A glutamate on a helix, with an oppositely charged arginine next to it, is the landmark of this site on bacterial SsrA-binding protein. Around it, the helix and nearby strands offer a mixture of leucines and polar or charged side chains. The binder is a nanobody, with residues numbered sequentially along each chain rather than by an antibody scheme. No experiment stands behind the structures or binding outcomes described here; all are predictions.

Target sequence: MKIIAKNRRARYELEILDTLEAGIVLRGSEVKSLRGGKCEIVDGFIRIDADEAWMLKVHIAEYSHGGYSNHEPTRKRKLLIHRREVKQLRAQMEEKGLTAVPLKIYFNEKGKVKVEIAVGRGKKTHDKRRAKKEKEAKRDIQRAMRRGE

Starting nanobody: EVQLVESGGGLVQPGGSLRLSCAASGFLLFLYDMSWVRQAPGKGLEWIGRIESDGKIDYNPSLKSLVTISRDNSKNTLYLQMNSLRAEDTATYYCARSDRGSYDAEPGDLSGLVYWGQGTTVTVSS

A model of the two together, with the target as the first chain:
């Protein structure tokens, strides 16, 4: 296992209730950039849309030699998670206020890129600001989903 | 740390009812397939039923009329309701969790059950 990036902020902001490993649908230029360690995940989060899990606001820098085959650094990326887990995550995130964020991205022993996802609740501040924050998150998701399409 | 703690066992009269609980910690119950299994004194393990992460439930056909599996995701707790108990239902009752990689296992296949509680004993006697 070779770690590419860690989200150290997640442990301070979330009560982590569980973790999941997922695959990531990546372009070749993204894999090459990840080998150079050029990835930022601290602002990343997971959303479920149409029974698919998507990782948003993760920055993978353009590959310097990628030219015409390069990628948009913050595009949304599909996660490979078992369908039954995706359905349950959607239900619990919608009903119980759970959030899902990337904890780390790494190469496994077979050379595949994987992400460890934390599922948890916000510490300290699940107060009155939730409605406002939810509204902003919906707008951010809409914008991010358009960029990945 | 993954932990499963069964409770609710005890002495019950024939014809009676009992509800067992399995408190889970260290993981989110709703993301996993969970099973109830029992072992009568001097006997092997007998599968009771499984609730899948999506809520689908499968029961051992010989026990289906006697048991109901449910869960409460807000309490991270699995339940086994048993009715019309008989002397042959005397056993230690376990809850167990599958690994994420075992989603294709047949419901009664116990080999995919990786984490087990210590069990709670039910005695059905006058």
């Amino acid at each position: 296992m070779k770690i590419i990036a860690k989200n150290r902020r997640a442990r301070y902001e979330l009560e982590i209730l569980d973790t999941l490993e997922a695959g990531i649908v990546l372009r070749g230029s993204e894999v090459k950039s990840l080998r150079g360690g050029k990835c930022e995940i601290v602002d990343g989060f997971i959303r479920i849309d149409a029974d698919e899990a998507w990782m948003l606001k993760v920055h993978i820098a353009e590959y310097s030699h990628g030219g015409y085959s390069n990628h948009e650094p913050t595009r949304k990326r599909k996660l490979l998670i078992h369908r039954r887990e995706v359905k349950q995550l959607r239900a619990q995130m919608e009903e119980k206020g759970l959030t899902a964020v990337p904890l780390k991205i790494y190469f496994n022993e077979k050379g595949k890129v994987k992400v460890e996802i934390a599922v948890g609740r916000g510490k300290k501040t699940h107060d009155k600001r939730r409605a406002k924050k939810e509204k902003e998150a919906k707008r951010d998701i809409q914008r991010a989903m358009r960029r990945g399409e | 740390e993954v932990q499963l703690v069964e409770s609710g066992g005890g002495l019950v009269q024939p014809g009676g009812s009992l509800r067992l609980s399995c408190a889970a910690s260290g993981f989110l119950l709703f993301l996993y397939d969970m099973s109830w299994v029992r072992q009568a004194p001097g006997k092997g393990l007998e599968w009771i039923g499984r609730i899948e992460s999506d809520g689908k439930i499968d029961y051992n056909p010989s026990l289906k009329s006697l048991v109901t599996i449910s869960r409460d995701n807000s309490k991270n707790t699995l339940y086994l309701q048993m009715n019309s108990l008989r002397a042959e239902d005397t056993a230690t009752y376990y809850c167990a969790r599958s690994d994420r990689g075992s989603y294709d296992a047949e419901p009664g296949d116990l080999s995919g059950l990786v984490y087990w509680g210590q069990g709670t004993t039910v005695t059905v006697s006058s």

Each mutant is made from, and compared with, the best design so far, called the template. The first template is the starting nanobody, which cannot be placed on the target with any confidence.

In silico, p.Ser53Leu in CDR2 should raise affinity for the target by a large margin. Where the serine version has no settled binding mode, the leucine lies against the target's helix at Arg84, Glu85 and Gln88. These residues have polar tips but aliphatic stems, which probably give a leucine a nonpolar surface that a short, polar serine cannot cover. This mutant becomes the template.

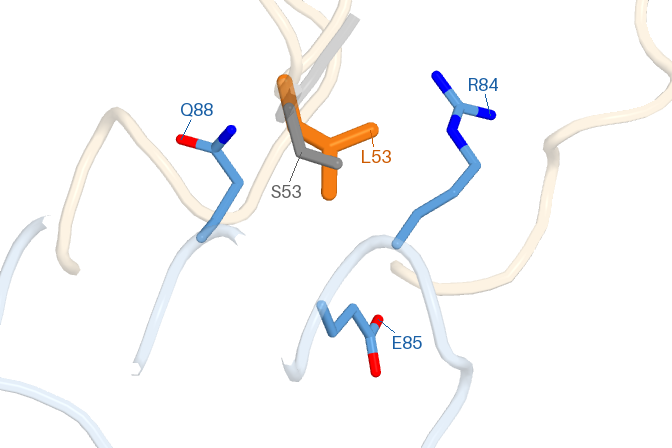
Close-up of p.Ser53Leu, with the old side chain in gray, the new one in orange, and target residues Arg84, Glu85 and Gln88 in blue. In every panel, a dashed line is a polar contact in that particular model; some don't hold up in repeat predictions, and the text doesn't count them.

Swapping in p.Gly112Ala, in CDR3, is predicted to leave the nanobody about as good a binder as before. Neither glycine nor alanine keeps up a contact with the target, so the added methyl group seems to have little to act on. Elsewhere, binder Arg100 gains a hydrogen bond to the backbone of target Glu21, without evident benefit. The template keeps Gly112.

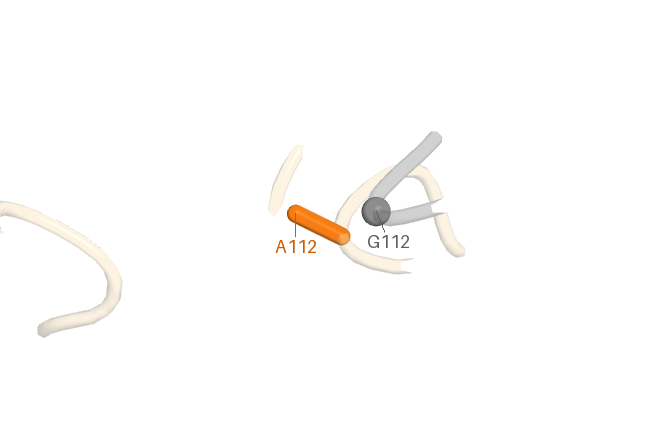
Close-up of p.Gly112Ala, with no target residue near enough to draw.

The binder is altered by p.Phe27Tyr/p.Arg100His, in CDR1 and CDR3. Its modelled grip on the target is thereby greatly loosened, and no reliable complex emerges. In the template, Phe27 only grazes target Leu17 and Asp18, while Arg100 rests on target Leu20 and forms a salt bridge with target Glu85. Histidine is shorter and mostly uncharged, so it is unlikely to preserve that bridge, though the effects of the two mutations cannot be separated. Neither is kept.

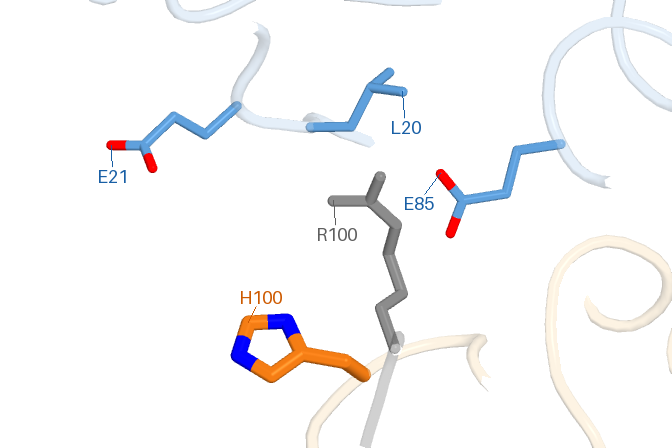
Close-up of p.Arg100His with target Leu20, Glu21 and Glu85, the mutant overlaid on the template's pose.

The computed verdict on p.Asp99Arg/p.Ser102Asp, both in CDR3, is an improvement. Neither position is in lasting contact with the target before or after. Binder Arg100 picks up the hydrogen bond to the backbone of target Glu21, but that bond also appears with p.Gly112Ala to no advantage, so the contacts do not explain the gain. Rearranging the charges may influence the shape of the loop. The two mutations enter the template together, and neither can be credited alone.

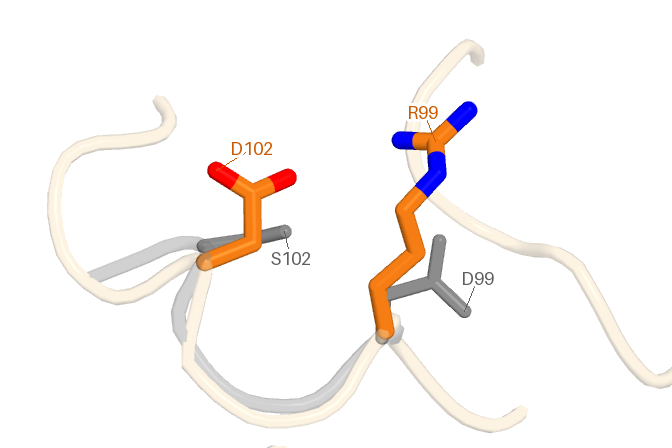
Close-up of p.Asp99Arg/p.Ser102Asp, with no target residue within drawing range.

The predicted affinity of the p.Leu31Phe mutant sinks far below that of the template. In CDR1, the leucine leans on target Leu89, whereas the phenylalanine spreads across target Asp18, Leu20, Glu85, Gln88, Leu89 and Val119. Meanwhile binder Phe30 loses touch with target Leu89, and binder Arg100 moves its hydrogen bond from the backbone of target Glu21 to that of Thr19. The larger ring appears to make room for itself by disturbing its neighbours, a reminder that touching more of the target need not mean fitting better. Leu31 stays.

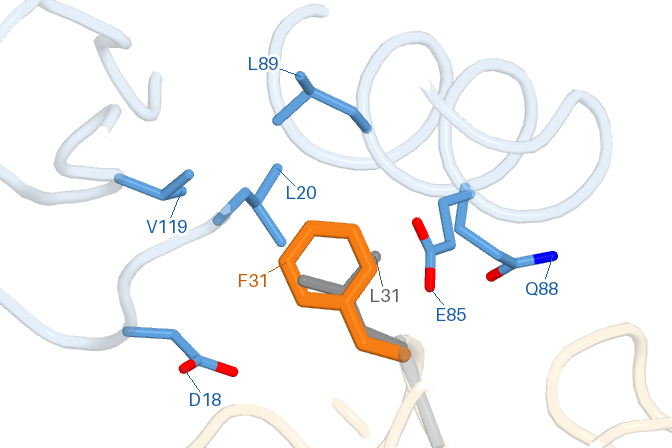
Close-up of p.Leu31Phe with target Asp18, Leu20, Glu85, Gln88, Leu89 and Val119.

With p.Phe27Val/p.Tyr103Lys in place, the binder is expected to fall far short of the template, and its position on the target becomes uncertain. The template's Phe27 by now makes a backbone-to-backbone hydrogen bond with target Leu17. Its Tyr103, in CDR3, sits against target His82 and Glu85 and hydrogen-bonds to that glutamate. Lysine could in principle pair with an acid, but it lacks the flat ring, and a β-branched valine may reshape CDR1. Either mutation could be responsible, and both are dropped.

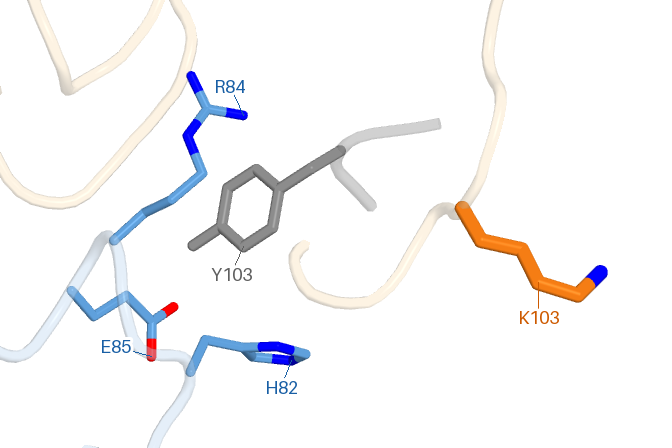
Close-up of p.Tyr103Lys with target His82, Arg84 and Glu85, the mutant superimposed on the template's pose.

In silico, p.Arg100Pro should lower affinity sharply, leaving no dependable binding mode. The binder's arginine lies along target Leu20 and Glu85, hydrogen-bonds to the backbone of Glu21 and pairs its charge with Glu85. Proline has neither the reach, the charge nor a hydrogen-bond donor, and it also constrains the CDR3 backbone. Any of these could account for the loss. The template retains Arg100.

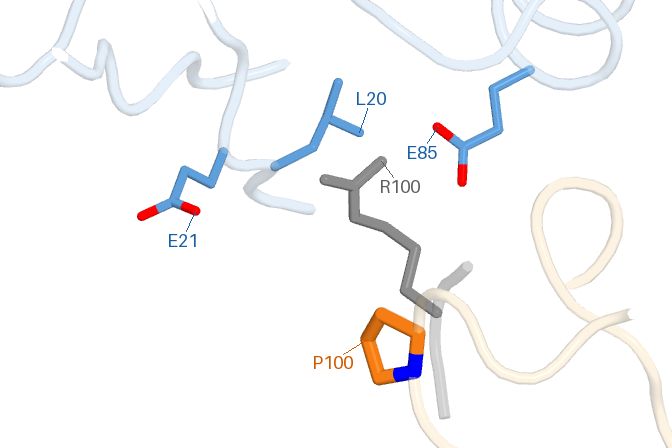
Close-up of p.Arg100Pro with target Leu20, Glu21 and Glu85, the mutant set onto the template's pose.

Swapping in p.Phe30Leu/p.Tyr103Asn is predicted to make the nanobody a much weaker binder, with no clear placement on the target. In CDR1 of the template, Phe30 covers a patch formed by target Gln88, Leu89, Gln92 and Leu98, while Tyr103 engages target His82 and Glu85. Both mutations replace an aromatic ring with something smaller, which probably sacrifices buried surface, and asparagine may be too short to reach the glutamate. How the loss divides between them is unknown. The template is unchanged.

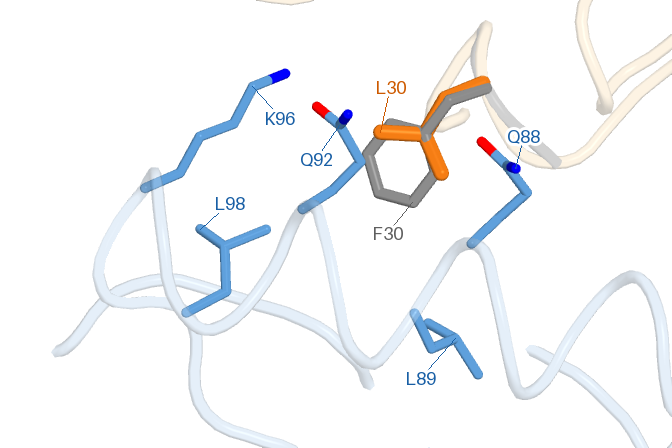
Close-up of p.Phe30Leu with target Gln88, Leu89, Gln92, Lys96 and Leu98, the mutant overlaid on the template's pose.

The binder is altered by p.Asp54Glu in CDR2. Its computed hold on the target is severely loosened, to the point that no trustworthy complex forms. The template's aspartate makes a salt bridge with target Arg84, and glutamate carries the same charge just one methylene farther out. The bridge or the CDR2 turn may depend on the shorter side chain, although the contacts alone do not explain so large an effect. Asp54 is retained.

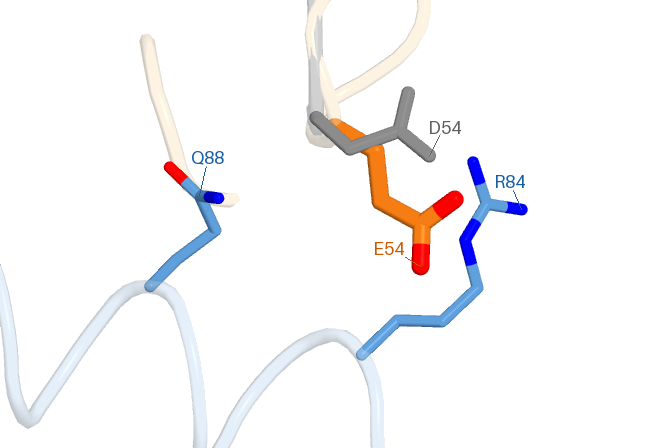
Close-up of p.Asp54Glu with target Arg84 and Gln88, the mutant superimposed on the template's pose.

For p.Leu53Ser, the prediction is a major setback. Restoring the original serine removes the leucine that lies over target Arg84, Glu85 and Gln88, and the nanobody again lacks a settled position. The CDR3 mutations acquired in the meantime apparently cannot stand in for this nonpolar contact with the helix. Leu53 remains in the template.

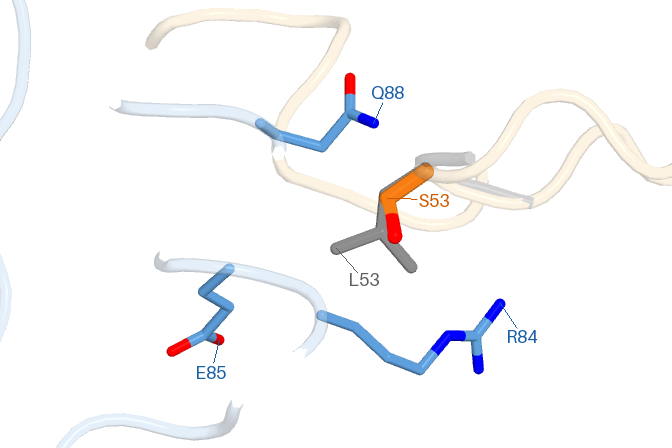
Close-up of p.Leu53Ser with target Arg84, Glu85 and Gln88, the mutant set onto the template's pose.

The modelled affinity of the p.Gly26Val mutant drops far below the template's, and its binding mode is unresolved. This glycine at the start of CDR1 only brushes target Leu17 and Asp18, so there is little direct contact to lose. Glycine allows backbone angles and close approaches that valine does not, and the mutation may therefore distort the loop or crowd the target's strand. It is not carried forward.

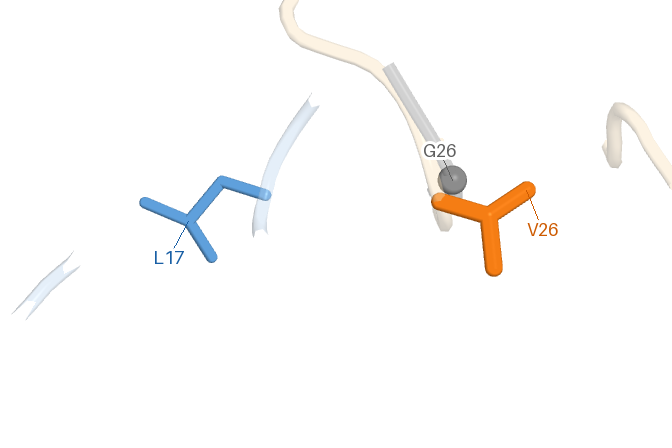
Close-up of p.Gly26Val with target Leu17, the mutant overlaid on the template's pose.

With p.Tyr103Arg in place, the binder is predicted to underperform the template badly, and it cannot be located reliably on the target. The tyrosine combines ring contact at target His82 and Glu85 with a hydrogen bond to Glu85. Arginine might seem a natural partner for that acid, but it would also bring positive charge close to target Arg84. Because this mutation is made alone, it suggests that the tyrosine itself matters, in keeping with the double mutants carrying lysine or asparagine here. Tyr103 stays.

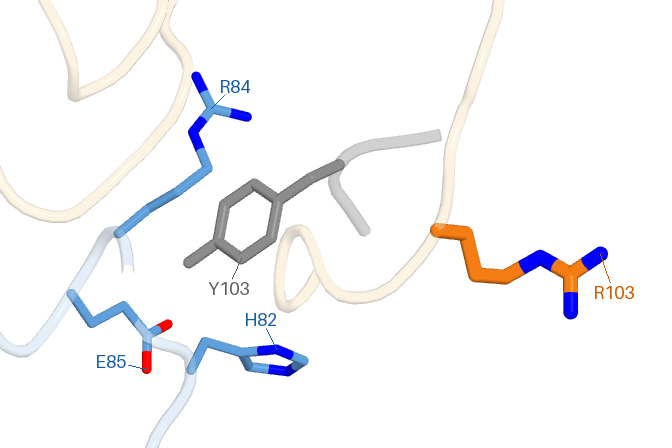
Close-up of p.Tyr103Arg with target His82, Arg84 and Glu85, the mutant superimposed on the template's pose.

In silico, p.Leu31Asp should reduce affinity drastically, and it yields no convincing complex. A nonpolar contact with target Leu89 is exchanged for a carboxylate, which would be costly to bury and would lie near the target's acidic Asp18 and Glu85. Taken with the phenylalanine result, this implies that binder position 31 needs a hydrophobic side chain of moderate size. The template keeps its leucine.

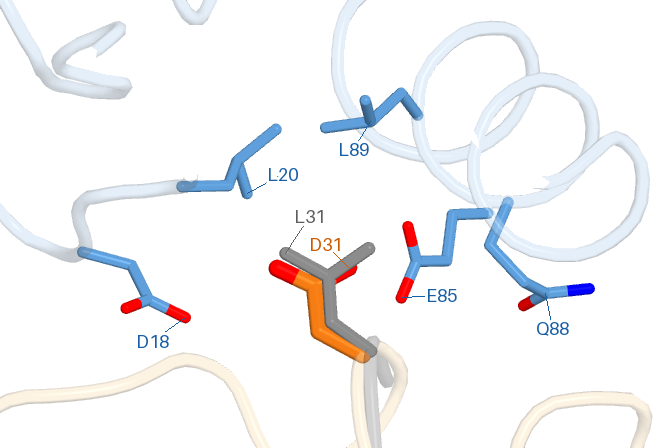
Close-up of p.Leu31Asp with target Asp18, Leu20, Glu85, Gln88 and Leu89, the mutant set onto the template's pose.

Swapping in p.Leu28Tyr/p.Asp54Tyr is expected to leave a far weaker binder with no well-defined orientation. In CDR1 of the template, Leu28 nestles against target Leu17, Asp18 and Val119, and its backbone hydrogen-bonds to Asp18. Tyrosine may be too bulky there, while at binder position 54 it removes the charge that pairs with target Arg84. Either could suffice, and neither mutation is adopted.

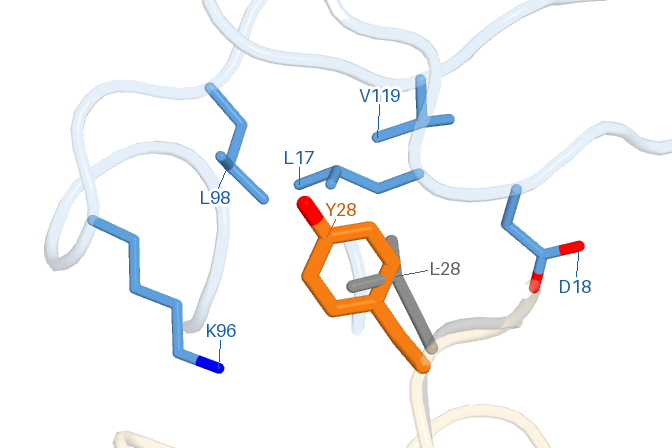
Close-up of p.Leu28Tyr with target Leu17, Asp18, Lys96, Leu98 and Val119, the mutant overlaid on the template's pose.

The binder is altered by p.Tyr32Leu in CDR1. Its predicted grip is thereby much loosened. The tyrosine touches and hydrogen-bonds to target Asp18, whereas leucine, lacking the hydroxyl, makes no persistent contact. New salt bridges join binder Asp33 to target Arg84 and binder Arg100 to target Asp18. However, binder Phe30 leaves target Leu89, the backbone of binder Asn73 loses its hydrogen bond to target Lys96, and Arg100 releases the backbone of target Glu21. The interface seems to shift without the tyrosine, and the new ion pairs do not compensate. Tyr32 is kept.

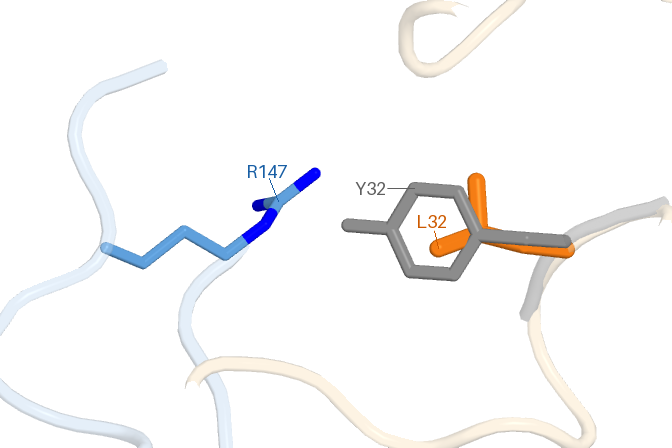
Close-up of p.Tyr32Leu with target Arg147, the template overlaid on the mutant's pose.

The computed affinity of the p.Leu29Ile mutant rises above the template's. Neither side chain at this CDR1 position engages the target consistently, so direct contact does not explain the result. The β-branched isoleucine may help to set the loop so that its neighbours are better presented, though this is conjecture. The mutation joins the template.

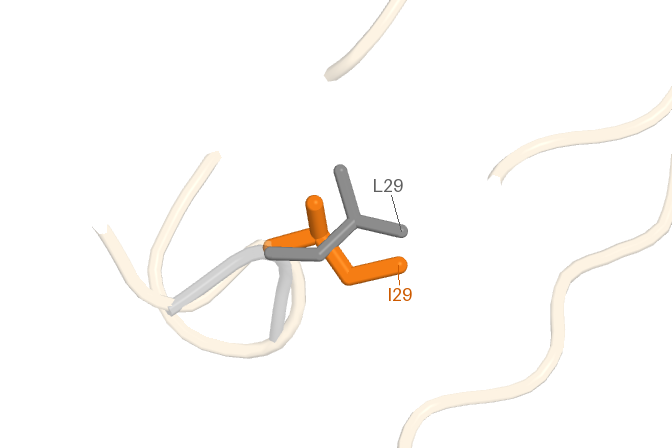
Close-up of p.Leu29Ile, with no target residue close enough to show.

With p.Phe27Arg in place, the binder is modelled to do far worse than the template, and its placement becomes unreliable. The template's Phe27 bonds to target Leu17 backbone to backbone, which arginine could in principle do too, so that contact does not account for the loss. The phenyl ring may instead support the conformation of CDR1. This would fit the tyrosine and valine results here, although each of those involves a second mutation. Phe27 stays.

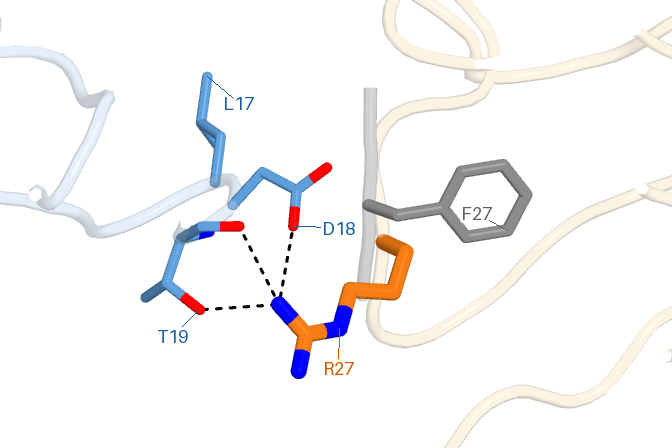
Close-up of p.Phe27Arg with target Leu17, Asp18 and Thr19.

The best design overall carries p.Leu29Ile/p.Ser53Leu/p.Asp99Arg/p.Ser102Asp. It is predicted to bind far better than the starting nanobody, and its interface is modelled with confidence.

Final nanobody: EVQLVESGGGLVQPGGSLRLSCAASGFLIFLYDMSWVRQAPGKGLEWIGRIELDGKIDYNPSLKSLVTISRDNSKNTLYLQMNSLRAEDTATYYCARSRRGDYDAEPGDLSGLVYWGQGTTVTVSS

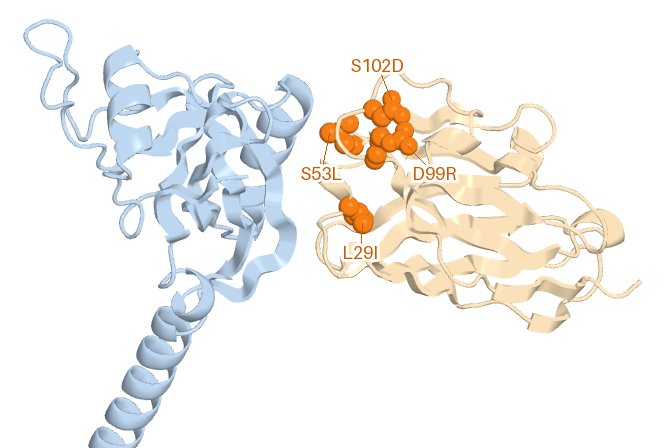
The whole final complex, with the target in pale blue, the binder in pale orange, and the side chains that differ from the start as orange spheres.

On the target's helix, the predictions favor a binder that covers the side-chain stems while pairing with their charged tips. Binder Leu53 supplies the nonpolar cover and is the best-supported mutation, having been tested in both directions. Binder Glu52 and Asp54 form salt bridges with target Arg84, with the shorter acid preferred at position 54. Target Glu85 is met by a long, positive arginine at binder position 100 and an aromatic, hydrogen-bonding tyrosine at 103. Farther along, framework Asn73 rests against target Gln92.

Between helix and strands, the predictions favor a largely hydrophobic CDR1. Binder Leu28 lies against target Leu17, Asp18 and Val119, Phe30 covers the patch around target Leu89 and Leu98, and a medium-sized Leu31 fits among target Leu20, Glu85 and Leu89. Binder Tyr32 and the backbone of positions 27 and 28 provide hydrogen bonds to the target's strand, and Gly26 and Phe27 are best left as they are.

The mutations to avoid, by these predictions, are those that add bulk or charge at binder position 31, shrink position 53 to a small polar residue, or replace Tyr32, Asp54, Arg100 or Tyr103, even with a chemically plausible substitute. Loop positions beside the contact residues, such as 29, 99 and 102, appear to offer more room for improvement.